# Mutating a minibinder against a phage Gp37/Gp68 family protein

The target is a phage Gp37/Gp68 family protein from bacteria, possibly a single domain of it.

Target sequence: MADSTQIEWTDSTWNPVTGCTKITAGCDFCYAERFSERFRGVPGHPFEQGFDLTLRPKRLDQPLHWREPRRIFVNSMSDLFHKEVPVSFIDTVFDTMENASWHTYQVLTKRSSLMARYLRNRYGTKLAPPHIWLGVSIEDAKNAVRLKHLKAAQAATKFVSFEPLIGPVGDVDLEGDLLP

Starting binder: MINSLIVILKFSPGMKWSDRFLRSILRLPAAVRRGELDRVPLPPGLRRRVHLDPSRNEAVIDIPDDDDDRRRR

All structures and mutation effects here come from computational prediction, not from measurement.

## 1. I6T/F11Q

On the binder's first strand, I6 rests against target F159 and S161, while F11 contacts target L127, A156 and K158. What happens if both become polar?

Result: Predicted affinity increases, and this becomes the parent sequence. The binder shifts, T6 stays against target F159, and Q11 only grazes target A155, A156 and K158. These contacts do not explain the gain.

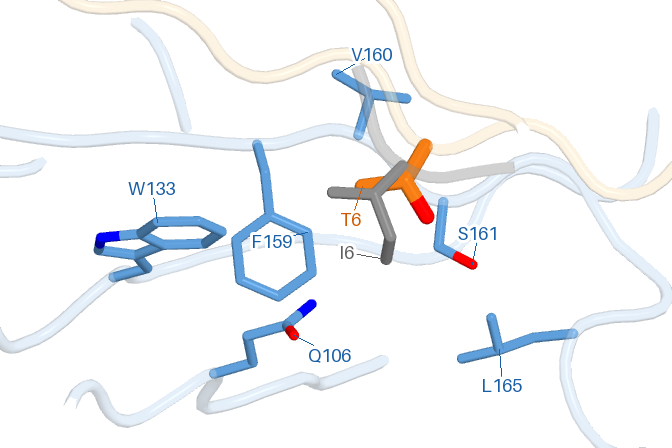
I6T amid target Q106, W133, F159, V160, S161 and L165, with the old side chain gray, the new orange and target residues blue. The close-ups each come from a single predicted structure, whose polar contacts are dashed; the text follows the consensus of the predictions, so the two can differ.

## 2. L5R/I25N

Binder L5 makes a backbone hydrogen bond with target F162, which I25 touches from the binder's helix. How do arginine and asparagine fare?

Result: The calculation strongly disfavors the pair. No reliable pose emerges, perhaps because polar groups suit the aromatic ring's surroundings poorly.

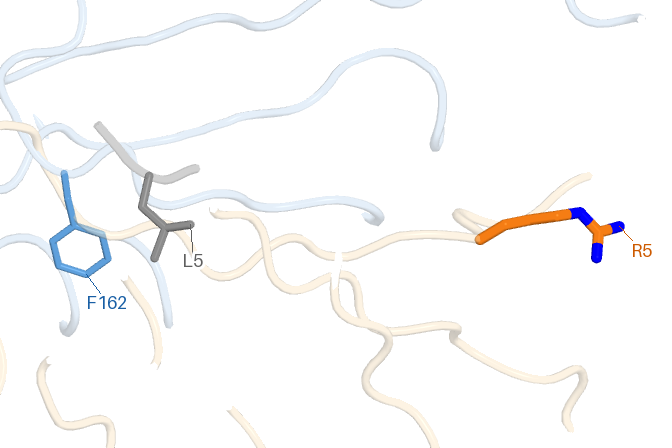
L5R near target F162, overlaid on the parent's pose.

## 3. L22K/E58S

Binder L22, in the helix, touches target L147; E58, on the binder's third strand, forms a salt bridge with target R71. What follows from changing both?

Result: Predicted affinity decreases sharply. The pose moves, K22 lies near the like-charged target K151, S58 makes no lasting contact, and binder R56 loses its salt bridge to target D11. Repulsion and lost charge pairing may both contribute.

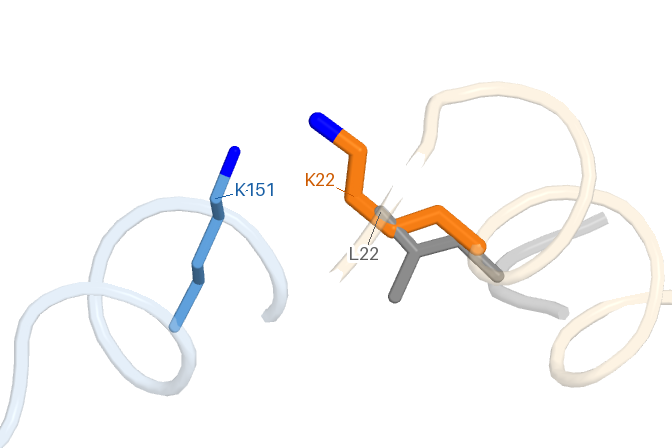
L22K beside target K151, with the parent overlaid on the new pose.

## 4. S4T/V7A/I8V

Along the first strand, binder S4 grazes target F162 and P164, V7 pairs with target V160 and touches F162, and I8 meets target W133. How do these conservative mutations compare?

Result: They are predicted to destabilize the complex greatly. The binder cannot be placed with confidence; shortening two hydrophobic side chains may leave the strand poorly supported.

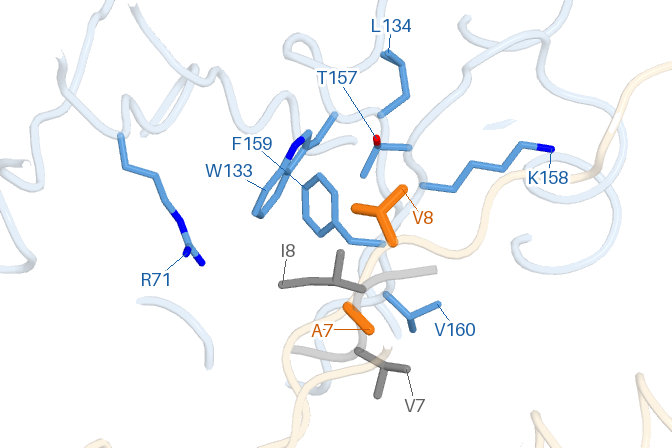
I8V and V7A near target W133, F159 and V160, overlaid on the parent's pose.

## 5. I2L/P29A

Binder I2, in a loop, brushes target P164, and helical P29 leans on target F162. What do leucine and alanine do?

Result: The variant is inferior by the score. L2 has no steady partner, A29 still touches target F162, and binder R27 gains contact with target L174. Proline's ring may fit the aromatic surface better, though neither mutation is isolated.

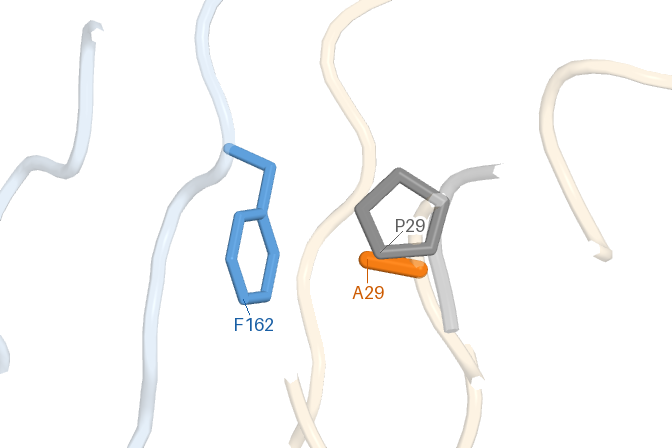
P29A beside target F162.

## 6. V7A/R56H

Binder V7 lies against target F162, while loop residue R56 bridges to target D11 close to target R71. How does V7A fare in this pairing?

Result: Predicted affinity decreases. In a shifted pose, A7 keeps its backbone bond to target V160 but loses F162. The salt bridges to target D11 and R71 disappear, probably outweighing a new hydrogen bond from binder N57 to target E8.

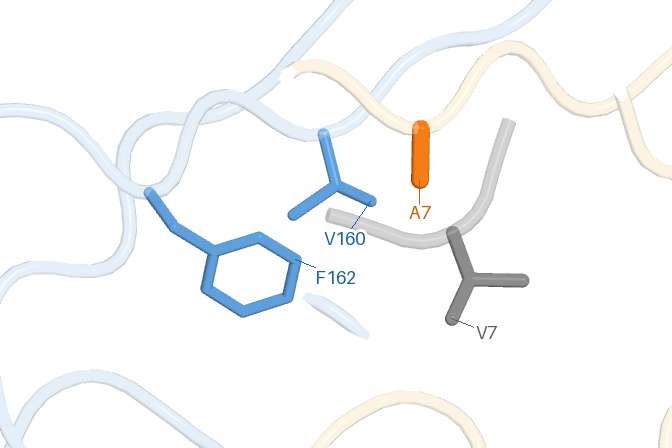
V7A beside target V160 and F162.

## 7. M15S/W17I

In a binder loop, M15 has no regular target contact, while W17 touches target L150, K151 and K158. What is the effect of shrinking both?

Result: The calculation favors the pair, which is carried forward. S15 stays free and I17 merely brushes target K151. However, binder D19 now forms a salt bridge with K151, L22 rests against that lysine, and Q11 hydrogen-bonds to target K158. Removing bulk may let these neighbors settle closer.

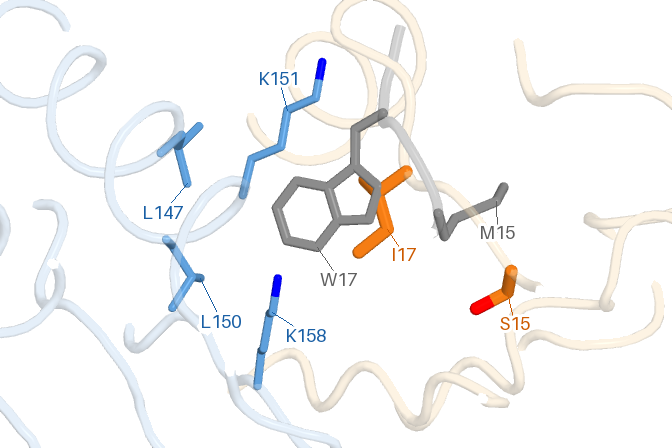
W17I and M15S with target L147, L150, K151 and K158.

## 8. S18T/L22P

Binder loop residue S18 skims target K151, and L22 sits against target L147 and K151. What do threonine and proline bring?

Result: The variant is far inferior by the score. No dependable pose forms, plausibly because proline, lacking a backbone NH, disturbs the helix.

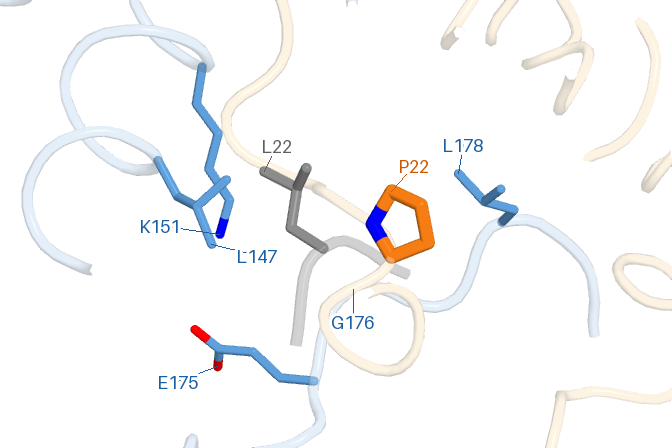
L22P near target L147, K151, E175, G176 and L178.

## 9. I8A/P29E

Binder I8 and P29 touch target W133 and F162, respectively. How do these rings respond to alanine and glutamate?

Result: Predicted affinity decreases steeply. Placement becomes uncertain; lost cover for the tryptophan or a charge beside the phenylalanine could be responsible.

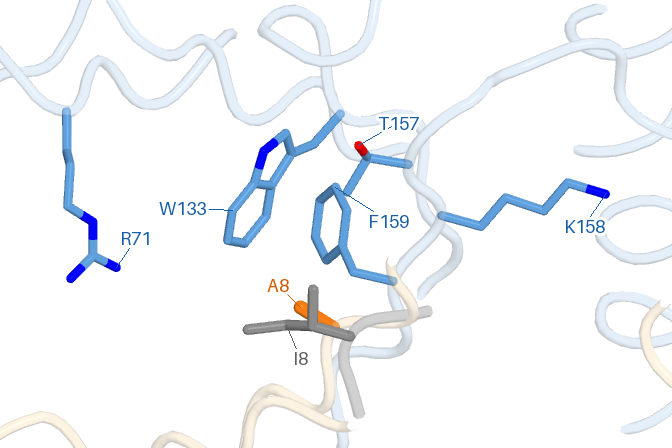
I8A among target R71, W133, T157, K158 and F159.

## 10. I2L/N3S/D65P

Of these binder loop residues, only N3 now reaches the target, lightly, at F162, E163 and P164. What does replacing all three do?

Result: Predicted affinity is essentially unchanged, so the parent sequence stays. L2 grazes target P164, while S3 and P65 hold no contact, suggesting peripheral positions.

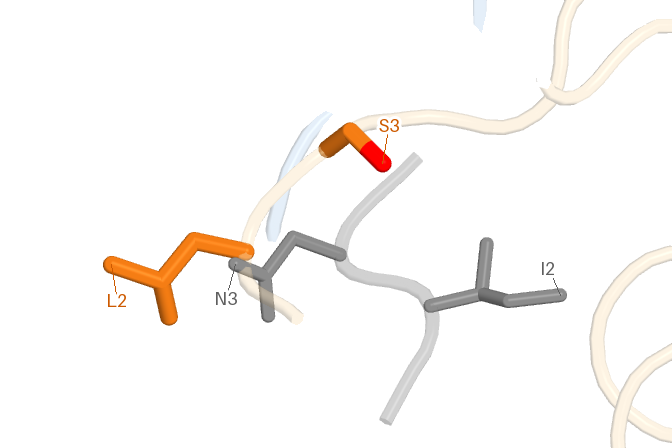
N3S and I2L, with the parent overlaid on the new pose and no target residue close enough to draw.

## 11. V7Y/Q11L

Binder V7 contacts target V160 and F162; Q11 hydrogen-bonds to target A156 and K158. How do tyrosine and leucine compare?

Result: They are heavily disfavored by the calculation, and no trustworthy pose appears. Tyrosine may crowd the paired strands, and leucine cannot form side-chain hydrogen bonds.

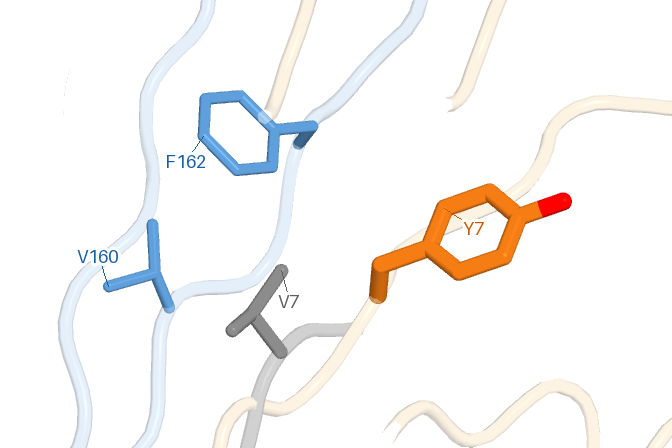
V7Y near target V160 and F162, overlaid on the parent's pose.

## 12. R56G/E58V

Binder R56 and E58 form salt bridges with target D11 and R71, respectively. What if both become neutral?

Result: A large destabilization of the complex is predicted. Both bridges vanish, and new contacts from binder V58 and T6 to target W9 apparently cannot replace them.

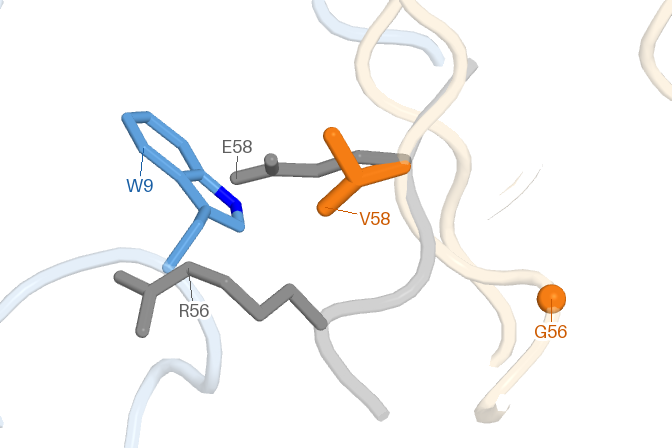
R56G and E58V with target W9, the parent overlaid on the new pose.

## 13. V7T/R56D

Binder V7 touches target F162, and R56 contacts target D11 and R71. What comes of adding a hydroxyl and reversing a charge?

Result: Predicted affinity decreases greatly, with no convincing pose. Aspartate may repel target D11, and threonine may be too polar beside target F162.

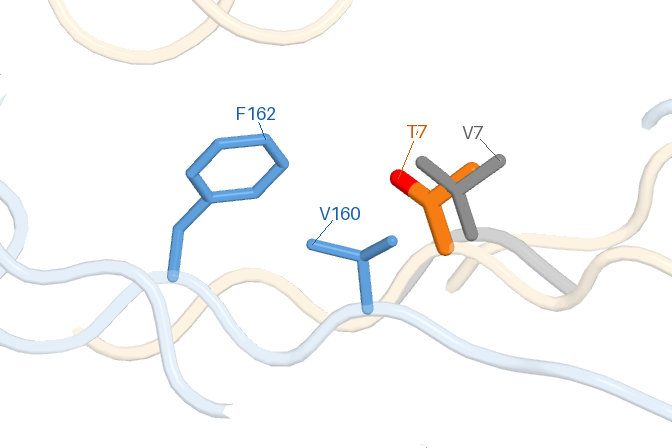
V7T beside target V160 and F162.

## 14. N3S/F21L/S55R

Binder N3 skims target F162 through P164; helical F21 and loop residue S55 have no steady target partner. How does this trio fare?

Result: It is superior by the score and becomes the parent sequence. S3 grazes target S161 through P164, R55 brushes target T5, L21 stays clear, and I17 gains contact with target K158. No single mutation can be credited.

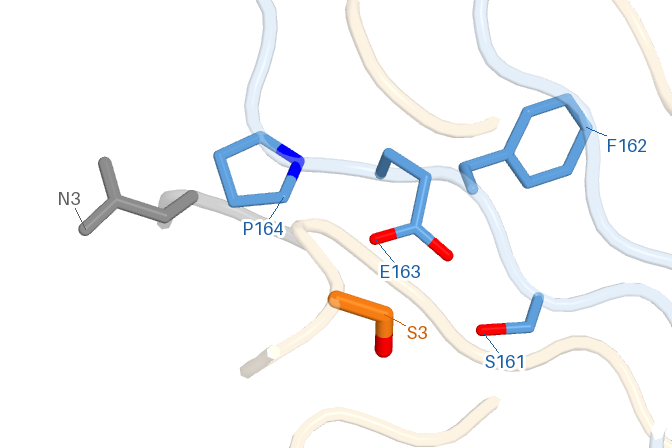
N3S near target S161, F162, E163 and P164, with the parent overlaid on the new pose.

## 15. M1Q/R48E

Binder loop residues M1 and R48 make no consistent target contact. What happens when they change?

Result: The calculation is about neutral, and the mutations are not kept. Q1 brushes target F73, S76 and E163, seemingly too lightly to matter, and E48 remains unengaged.

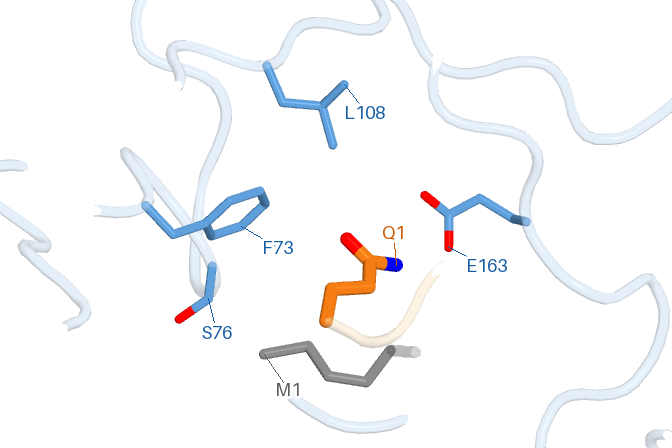
M1Q near target F73, S76, L108 and E163.

## 16. I2W/I8L/E58F

Binder I2 grazes target P164, I8 touches target W133, and E58 pairs with target R71. What do these hydrophobic replacements do?

Result: They are predicted to destabilize the complex severely. The binder shifts, W2 finds no partner, and L8 and F58 both meet target W133. Losing the salt bridges to target D11 and R71 probably outweighs the added packing.

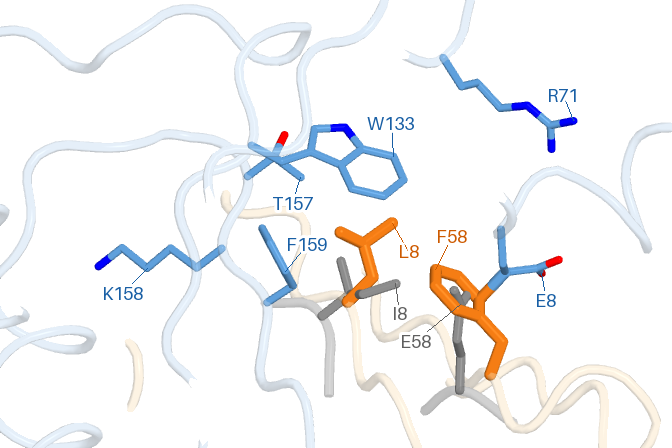
I8L and E58F with target E8, R71, W133, T157, K158 and F159.

## What the predictions favor

The best design, from step 14, carries N3S/I6T/F11Q/M15S/W17I/F21L/S55R. It is far superior to the start by the score, and its interface is predicted with confidence.

Final sequence: MISSLTVILKQSPGSKISDRLLRSILRLPAAVRRGELDRVPLPPGLRRRVHLDPRRNEAVIDIPDDDDDRRRR

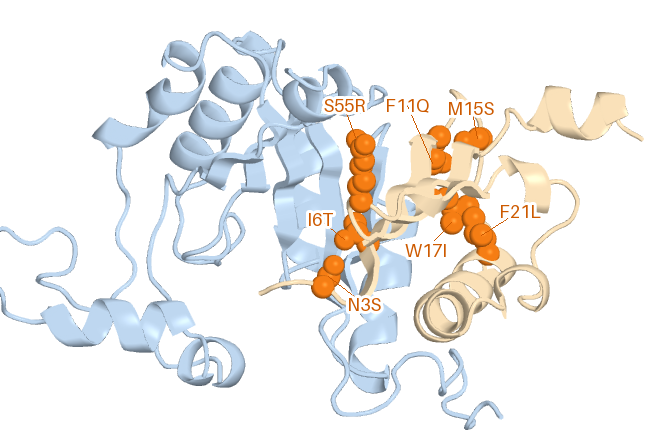
The final complex, with the target pale blue, the binder pale orange and side chains that differ from the start as orange spheres.

The predictions favor a binder strand, positions 4 to 11, whose backbone pairs with target A156, K158, V160 and F162. Branched hydrophobic side chains suit V7, against target F162, and I8, against target W133. Polar residues fit at 6 and 11, with Q11 hydrogen-bonding to target K158.

They also favor a nonpolar helix face, with binder L22, I25, L26 and P29 covering target L147 and F162. Complementary charges complete the interface: binder D19, R56 and E58 pair with target K151, D11 and R71, respectively. Large aromatics at binder positions 11 and 17 appear unnecessary.

Disfavored variants put charge near target F162, shrink binder position 7 or 8, place tyrosine or threonine at 7, place lysine or proline at 22, or give up the salt bridges at 56 and 58. Because every step combines mutations, these individual preferences remain inferences.